Side-chain swaps in an antibody Fv against a galactitol transporter subunit

The target was PTS galactitol transporter subunit IIB from Bacillaceae, represented by this sequence: MKKGLIVCGTGVATSTVVLGKVKEYLSKENLISQVELHQANISDAHSRSDDYAFIVSTTIVPDDWKENVIDGVPLLTGIGTDEVYLKIKDKLM

The starting binder was an antibody Fv with these heavy and light variable domains: VH: QITLKESGPTLVKPTQTLTLTCSFSGFSLTEFGLGVGWIRQPPGKALEWLALILWNDNKAHTTSLKTRLTISKDTSKNQVVLTMTNMDPVDTATYYCARTTVDIESLSRALDIWGQGTTVTVSS VL: ELVLTQPPSVSAAPGQKVTISCSGSSSNIGANAVSWYQQLPGTAPKLLIYDNSKRASGIPDRFSGSKSGTSATLGITGLQTGDEADYYCGTFDSSLKAFVFGGGTELTVL

Here is the predicted structure of the unmutated complex.
């Protein structure tokens, strides 16, 4: 069972929307059973970043995270969503 | 003061490629939540949204014209460029660029500042 | 076949009220905020209403907007001859992943 993390800064509402969209995508792709999705703020997530197969963030993250972080803002705008989902799928393979 | 201005040829021949430039001032496409879109209007007809490029370089195109449209930006020059291939007389229209604002909290997208438009005629 | 449907025309006397409807679907008006645009004859469109009901800067409060389900409405009270224009609704369509306009409504003030 792989773990995925959705990260927010101080605005939990936007990460909740992103979490819902990721769940919907993974369900449509029949991948939801392969992943446990978690939600945390940036300060809590920093100490445990190695536990996750992927991290989707709606906020700026530290530079040492950038290789493991997927920009989640397109899931809020509705534009550029396919690239985000492809990156998530790649991390589950 | 925020302004946008369209430039490019006013007459093209069928099958040619149209290239339009939107030059803007008073804002930057490095600012979160901003974008520039293109809209056209054939004489006496409705507005048709064509394409959009956002501050994060994400792009969207109207489905019917997606294979004919390319949009890009040069943030250092405050310019957005639209290219439309294989022009046809039915593409004769006034072409506008407009600033798009995106509010990710409300899912709001609005075209808040428009250029004056440039008329493009496609004729042999 | 337009994604967003508006009446082709509406008319009323000066001082009266009109409403202009915009009918869509769950993938557009039902899921996304609606904006409204005024196009005076021979000019570029101008934003009137965004986020369903918020007036753009400088727009008088006799212009109003609302949304219910998959339909949106622009209201104009105290009609003036200077309000004669074409009016467009617009919104993002999540299925098309694109912005869409209605077909426009010509307002005549008689």
């Amino acid at each position: 069972m792989k773990k995925g993390l959705i990260v927010c800064g101080t605005g939990v509402a936007t990460s909740t929307v992103v979490l819902g969209k990721v769940k919907e995508y993974l369900s449509k792709e029949n991948l939801i059973s392969q992943v446990e999705l978690h939600q945390a703020n940036i300060s809590d997530a920093h100490s445990r970043s190695d536990d996750y197969a992927f991290i989707v963030s709606t906020t700026i993250v530290p530079d040492d995270w950038k290789e493991n972080v997927i920009d989640g803002v397109p899931l809020l705008t509705g534009i550029g969503t396919d690239e985000v989902y492809l990156k998530i799928k790649d991390k589950l393979m | 003061q925020i302004t946008l201005k369209e430039s490019g040829p006013t007459l093209v021949k069928p099958t040619q490629t149209l290239t339009l430039t939107c030059s803007f001032s008073g804002f930057s496409l490095t600012e979160f939540g901003l974008g520039v879109g293109w809209i056209r209007q054939p004489p006496g007809k409705a507005l048709e949204w064509l394409a959009l490029i956002l501050w994060n370089d994400n792009k969207a195109h109207t489905t019917s014209l997606k294979t004919r449209l390319t949009i890009s930006k040069d943030t250092s020059k405050n310019q957005v460029v639209l290219t439309m291939t294989n022009m046809d007389p039915v593409d004769t229209a006034t072409y506008y660029c407009a600033r798009t604002t995106v509010d990710i909290e409300s899912l709001s997208r609005a075209l808040d500042i428009w250029g004056q438009g440039t008329t493009v005629t496609v004729s042999s | 076949e337009l994604v967003l449907t508006q009446p082709p025309s509406v008319s009323a006397a000066p001082g009266q009220k009109v409403t202009i409807s915009c009918s869509g679907s769950s993938s557009n008006i039902g899921a996304n905020a609606v904006s409204w645009y005024q196009q005076l004859p021979g000019t570029a469109p101008k934003l009137l209403i965004y986020d369903n009901s918020k007036r753009a800067s400088g727009i008088p409060d006799r212009f109003s907007g609302s949304k219910s389900g998959t339909s949106a409405t622009l209201g104009i009270t105290g009609l003036q001859t200077g309000d004669e224009a074409d009016y467009y609704c617009g919104t993002f369509d999540s299925s098309l992943k694109a912005f869409v306009f209605g077909g426009g409504t010509e307002l005549t003030v008689l």

The site centred on the target stretch from Val73 to Glu83. Val73, Pro74, Leu76 and Thr77 were helical, Gly78, Ile79 and Gly80 formed a loop, and Thr81, Asp82 and Glu83 were helical again. Target Gly11, Thr14, Lys21 and Thr58 completed the site.

Binder residues carry the prefix H: or L: for the heavy or light chain and are numbered sequentially along each chain, while unprefixed residues belong to the target. Each round applied its swaps to the reference, meaning the best design up to that point. All structures and outcomes were computed, and none was measured in an experiment.

Round 1. Relative to the starting design, H:N58R in CDR-H2 made the predicted interaction with the target weaker. A short, neutral amide gave way to a long, positively charged side chain. Neither design could be placed reliably on the target, so no contact explained the result. The start remained the reference.

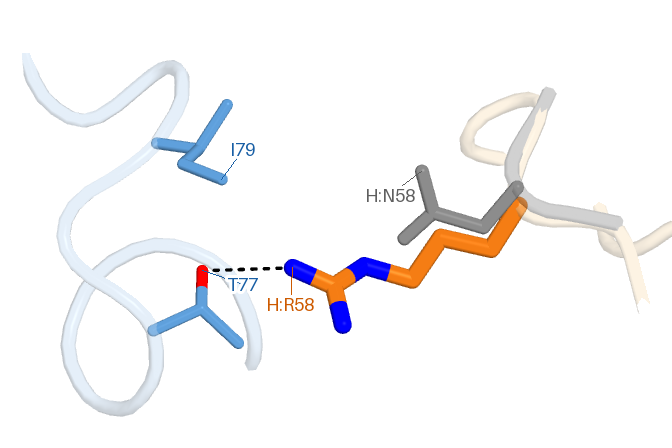
H:N58R near target Thr77 and Ile79, with the old binder laid onto the new pose and, as in all close-ups, the old side chain gray, the new one orange and target residues blue. In every panel, a dashed line is a polar contact in that particular model; some don't hold up in repeat predictions, and the text doesn't count them.

Round 2. Following L:F92V in CDR-L3, modelled binding was reduced. Valine offered less nonpolar surface than the phenylalanine ring, which may have mattered, although the binding geometry was uncertain both before and after. H:Asn58 and L:Phe92 both stayed in the reference.

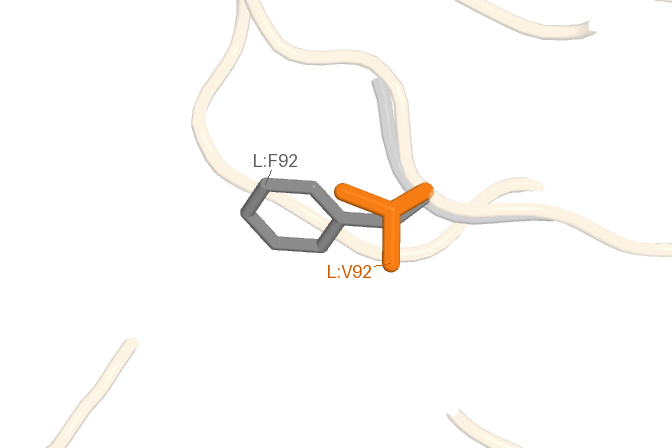
L:F92V, with the old binder laid onto the new pose and no target residue close enough to be drawn.

Round 3. Applied to the start, H:G33L/H:S106G was predicted to be detrimental to binding. The pair removed a glycine from CDR-H1 and introduced one into CDR-H3, potentially altering the flexibility of both loops. There was still no dependable pose, and the effects of the swaps could not be separated. Both were dropped.

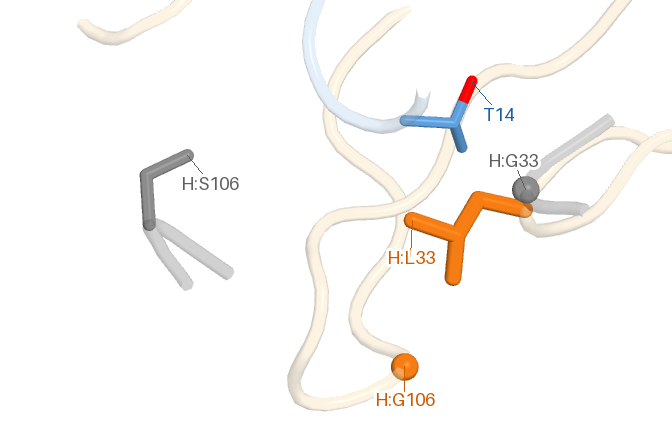
H:G33L/H:S106G with target Thr14, the old binder superimposed on the new pose.

Round 4. For H:R109S/L:N32Y, the computation gave tighter binding, and the Fv now took up a well-defined position. In CDR-H3, H:Ser109 made no lasting contact, while L:Tyr32 in CDR-L1 grazed target Leu76, Thr77 and Gly78. Removing a bulky charge near a largely uncharged patch could have helped, as could adding an aromatic ring, but neither swap was tested alone. The pair was carried forward as the new reference.

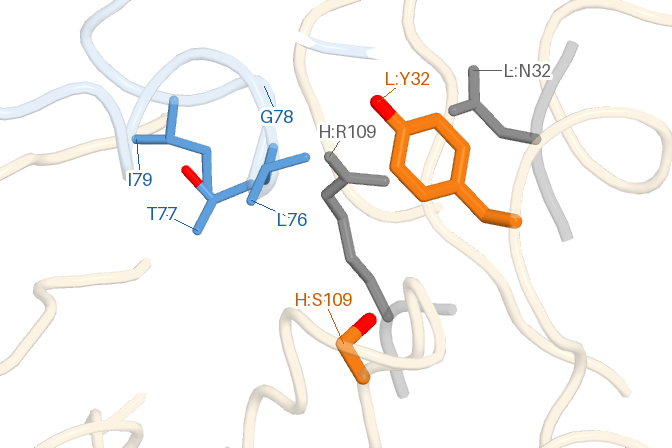
H:R109S/L:N32Y with target Leu76, Thr77, Gly78 and Ile79.

Round 5. With H:N58H, predicted target engagement improved over the reference. The asparagine had rested against target Ile79 alone, whereas the histidine also reached Pro74, Gly80 and Glu83. Its flat ring probably covered more of the target loop while remaining polar enough for the backbone there. This design became the reference.

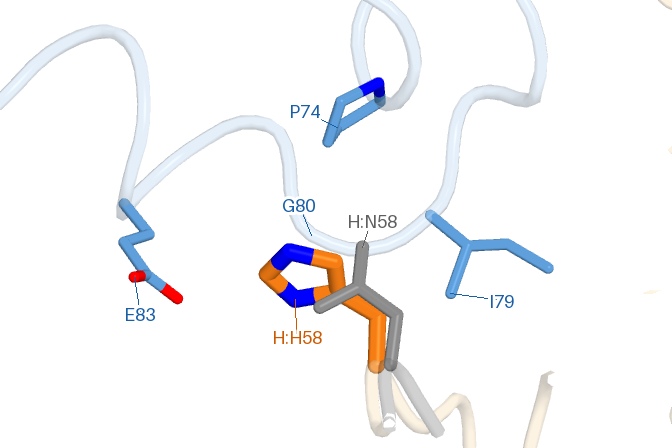
H:N58H with target Pro74, Ile79, Gly80 and Glu83.

Round 6. Compared with the reference, H:H58N/H:S106G made the modelled interaction far weaker, and no reliable pose remained. The first swap removed the histidine that had lain across the target loop, while H:Ser106 had made no steady contact. Yet this variant differed from the well-placed design of round 4 only by H:Gly106. The glycine therefore seemed to carry its own cost, perhaps by loosening CDR-H3. Neither swap was kept.

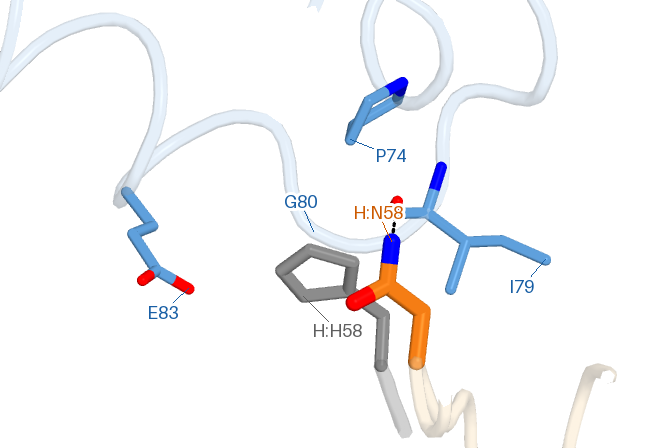
H:H58N with target Pro74, Ile79, Gly80 and Glu83.

Round 7. After H:I104P in CDR-H3, predicted binding fell sharply. The isoleucine had packed against target Leu76, and the proline variant could not be positioned with confidence. Proline restricts the backbone and lacks an amide hydrogen, so it may have reshaped the loop as well as removing a hydrophobic contact. The reference stood.

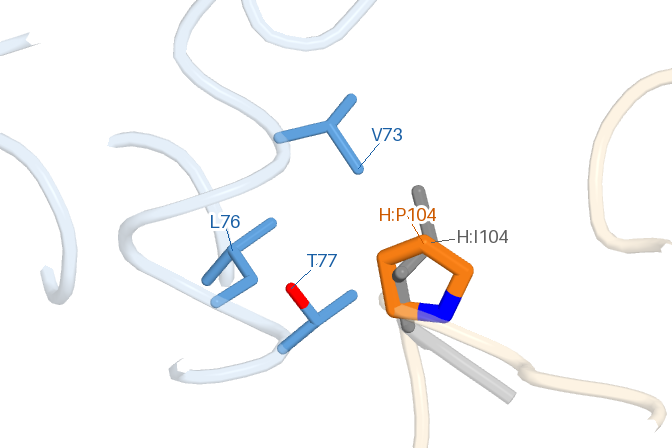
H:I104P with target Val73, Leu76 and Thr77.

Round 8. In this binder, H:H58M/H:I104M was predicted to be highly detrimental to binding. The histidine had met target Pro74, Ile79, Gly80 and Glu83, and the isoleucine had met Leu76. With methionine at both positions, the placement became uncertain. A flexible chain may have been a poor substitute for a ring or a branched side chain, but the loss could not be assigned to either swap. Both were discarded.

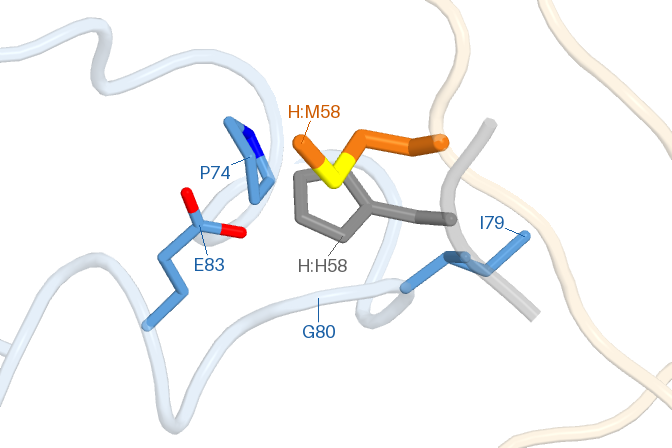
H:H58M with target Pro74, Ile79, Gly80 and Glu83.

Round 9. The computed result for H:L107I in CDR-H3 was much weaker binding. The leucine had sat against target Val17 and Leu76, whereas its isomer left the complex poorly defined. Size and hydrophobicity hardly changed, so moving the branch closer to the backbone probably disturbed the fit or the loop conformation. H:Leu107 was retained.

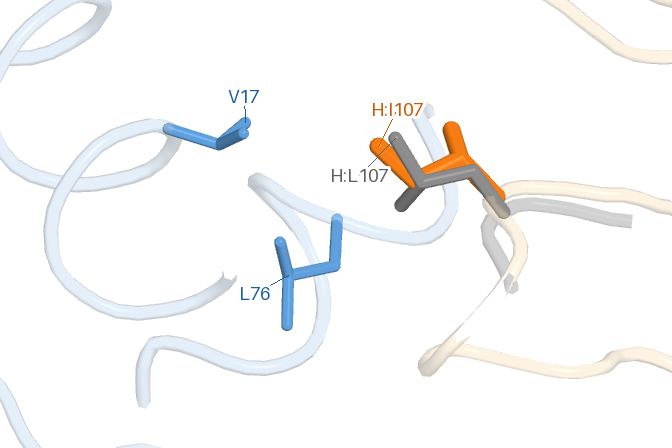
H:L107I with target Val17 and Leu76.

Round 10. The predicted effect of H:E105L, also in CDR-H3, was reduced engagement of the target. Glutamate and leucine each only brushed target Thr14, so the contacts did not explain the difference. A charged group may simply have suited a position at the edge of the interface better. The glutamate stayed.

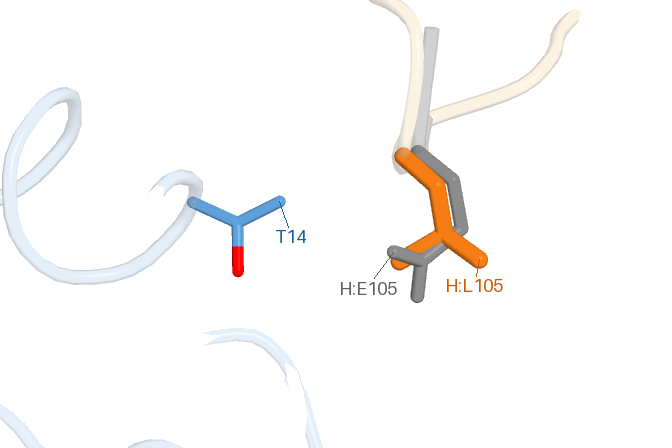
H:E105L with target Thr14.

Round 11. Relative to the reference, L:Y32G made the predicted interaction far weaker. The tyrosine had made only glancing contact with target Lys21, Leu76, Thr77 and Gly78, yet with glycine the Fv had no dependable placement. Either the ring contributed more than those light contacts suggested, or glycine made CDR-L1 too mobile; both readings were plausible. L:Tyr32 was kept.

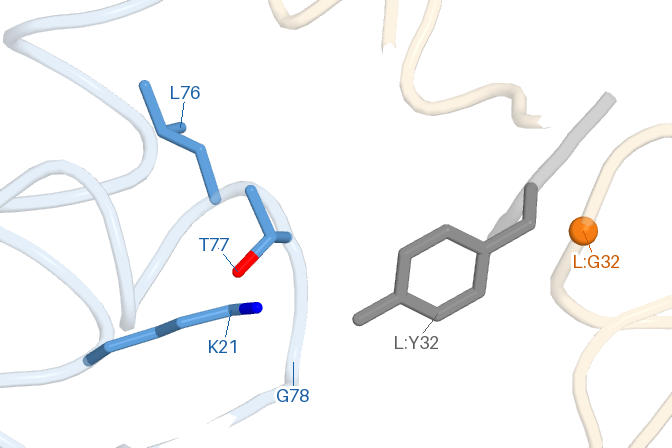
L:Y32G with target Lys21, Leu76, Thr77 and Gly78.

Round 12. Following H:I104V, modelled binding was greatly reduced. Valine kept the branching of isoleucine and was just one carbon smaller, but the pose became unreliable. As this swap imposed none of proline's backbone constraints, it suggested that the full reach of isoleucine toward target Leu76 mattered. The reference was unchanged.

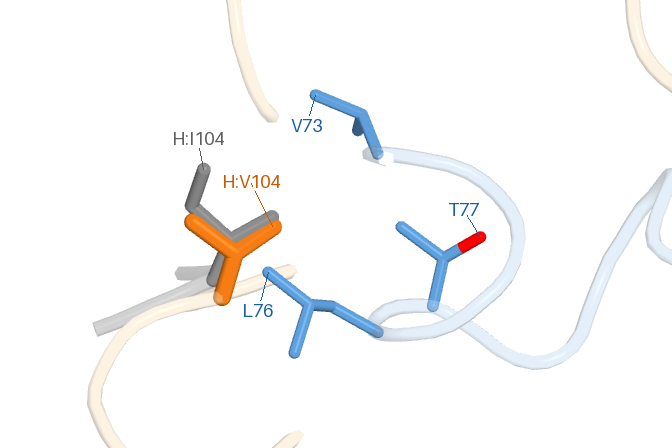
H:I104V with target Val73, Leu76 and Thr77.

Round 13. Applied to CDR-H3, H:V102L was predicted to harm binding severely. The valine had lain against target Thr77, and the leucine variant gave no trustworthy arrangement to compare. The space there probably suited a compact side chain, so extra hydrophobic bulk brought no advantage. H:Val102 remained.

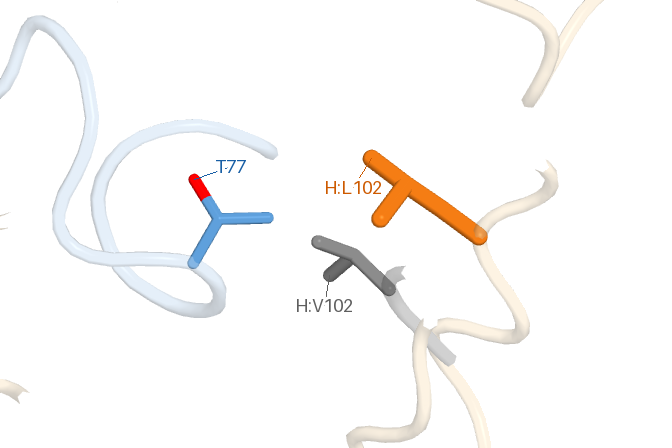
H:V102L with target Thr77.

Round 14. For H:A60Q/L:A31D, the computation gave much weaker binding and an uncertain pose. H:Ala60 in CDR-H2 had packed against target Ile79, while L:Ala31 in CDR-L1 had no persistent partner. Glutamine may have crowded Ile79, or aspartate may have placed an unwelcome charge beside L:Tyr32. The round could not distinguish these causes, and both alanines stayed.

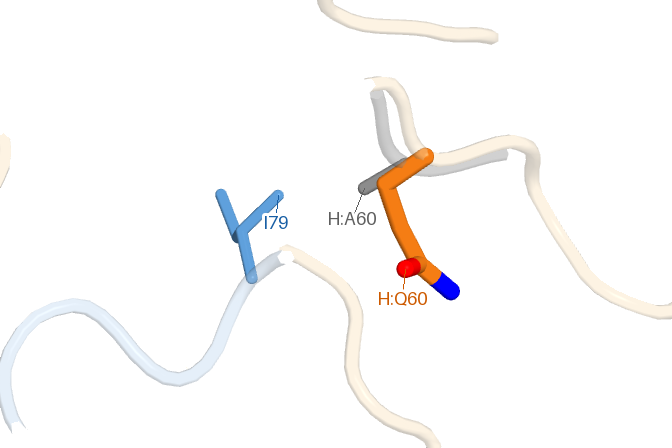
H:A60Q with target Ile79, the variant laid onto the earlier design's pose.

Round 15. With H:S109Y, predicted target engagement improved greatly. Where serine had made no steady contact, tyrosine packed against target Thr77 and Ile79 and formed a hydrogen bond to the Thr77 backbone. L:Tyr32 also gained hydrogen bonds to the backbone of Leu76 and Thr77, along with packing against Thr77, although H:His58 lost its contact with Pro74. The new ring appeared to fill unused space and help seat the light chain. This design became the reference.

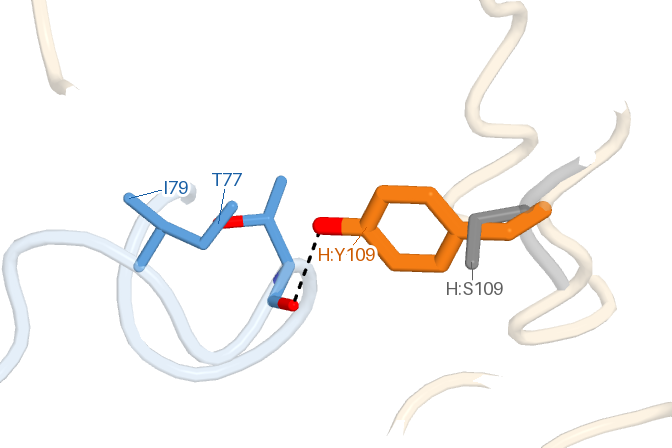
H:S109Y with target Thr77 and Ile79.

Round 16. Against that reference, H:Y109K made the modelled interaction weaker. Lysine preserved the hydrogen bond to the target Thr77 backbone and the contact with Ile79, but no longer packed against Thr77. H:Ile104 also lost Val73, and L:Tyr32 lost its bonds to the Leu76 and Thr77 backbone. A donor on a flexible chain apparently could not replace the support given by the ring, and H:Tyr109 was kept.

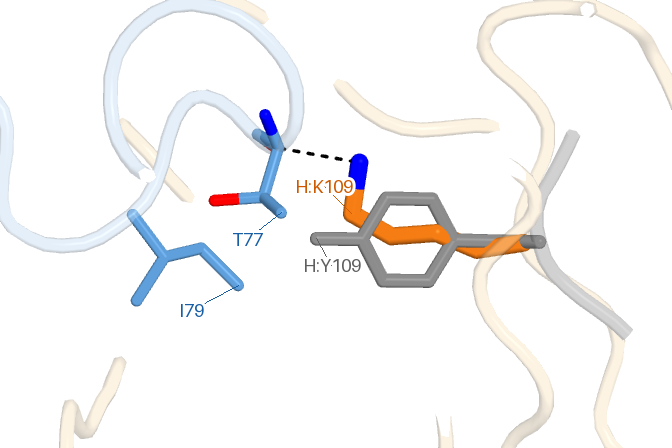
H:Y109K with target Thr77 and Ile79.

Round 17. After H:L54P in CDR-H2, predicted binding dropped steeply. Leucine had bridged target Thr77 and Ile79, whereas proline held no stable contact with the target. H:His58 regained Pro74, which did not compensate. Lost packing was the likely cause, possibly compounded by backbone strain, and the swap was set aside.

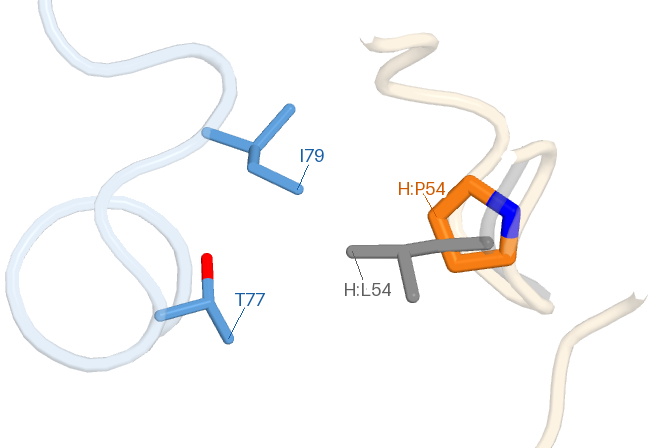
H:L54P with target Thr77 and Ile79.

Round 18. Applied to the reference, H:I104F was predicted to be strongly detrimental to binding. Phenylalanine kept the contact with target Leu76 but exchanged Val73 for Thr77. H:Val102 in turn lost Thr77, and L:Tyr32 lost its bond to the Leu76 backbone. H:His58 picked up Pro74 and traded its packing against Ile79 for a hydrogen bond to that residue's backbone. The larger ring seemed to displace neighbours that already fitted well, so the isoleucine stayed.

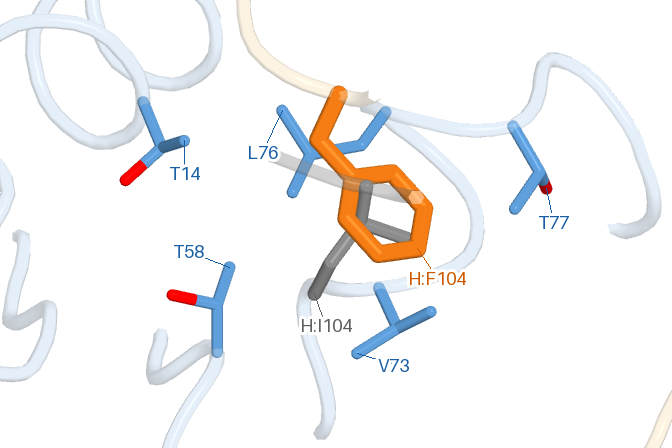
H:I104F with target Thr14, Thr58, Val73, Leu76 and Thr77.

The best design overall was that of round 15, which differed from the start by H:N58H/H:R109Y/L:N32Y and was predicted to bind far better. Its sequences were: VH: QITLKESGPTLVKPTQTLTLTCSFSGFSLTEFGLGVGWIRQPPGKALEWLALILWNDHKAHTTSLKTRLTISKDTSKNQVVLTMTNMDPVDTATYYCARTTVDIESLSYALDIWGQGTTVTVSS VL: ELVLTQPPSVSAAPGQKVTISCSGSSSNIGAYAVSWYQQLPGTAPKLLIYDNSKRASGIPDRFSGSKSGTSATLGITGLQTGDEADYYCGTFDSSLKAFVFGGGTELTVL

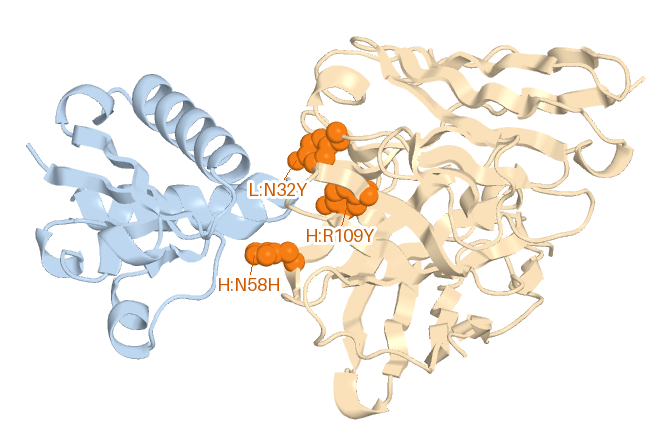
The whole final complex, with the target pale blue, the binder pale orange and the side chains that differ from the start shown as orange spheres.

For this target, the predictions favored a binder that enclosed Val73, Leu76, Thr77 and Ile79 with closely fitting side chains and offered hydrogen bonds to the backbone from Leu76 to Gly78. H:Tyr109 and L:Tyr32 did both, each combining a ring with a hydroxyl group. Beside target Ile79 and Gly80, the flat, polar ring of H:His58 was preferred to asparagine, which in the starting design had outranked arginine.

At the hydrophobic positions, the predictions favored particular shapes: compact H:Val102 against Thr77, H:Ile104 against Val73 and Leu76, H:Leu107 against Leu76, H:Leu54 across Thr77 and Ile79, and aromatic L:Phe92 over Gly78 and Ile79. Small H:Ala60 also met Ile79, though it was changed only as part of a pair. H:Phe32 and H:Trp55 covered Val73, and L:Lys97 formed a salt bridge with Asp82, but no alternatives were tried there.

The predictions argued against proline at H:Leu54 or H:Ile104, glycine at L:Tyr32 and probably at H:Ser106, lysine at H:Tyr109, and leucine at H:Glu105. They also disfavored every tested change to the size or branching of the aliphatic contacts in CDR-H3, where a single carbon added, removed or moved was enough to weaken modelled binding greatly.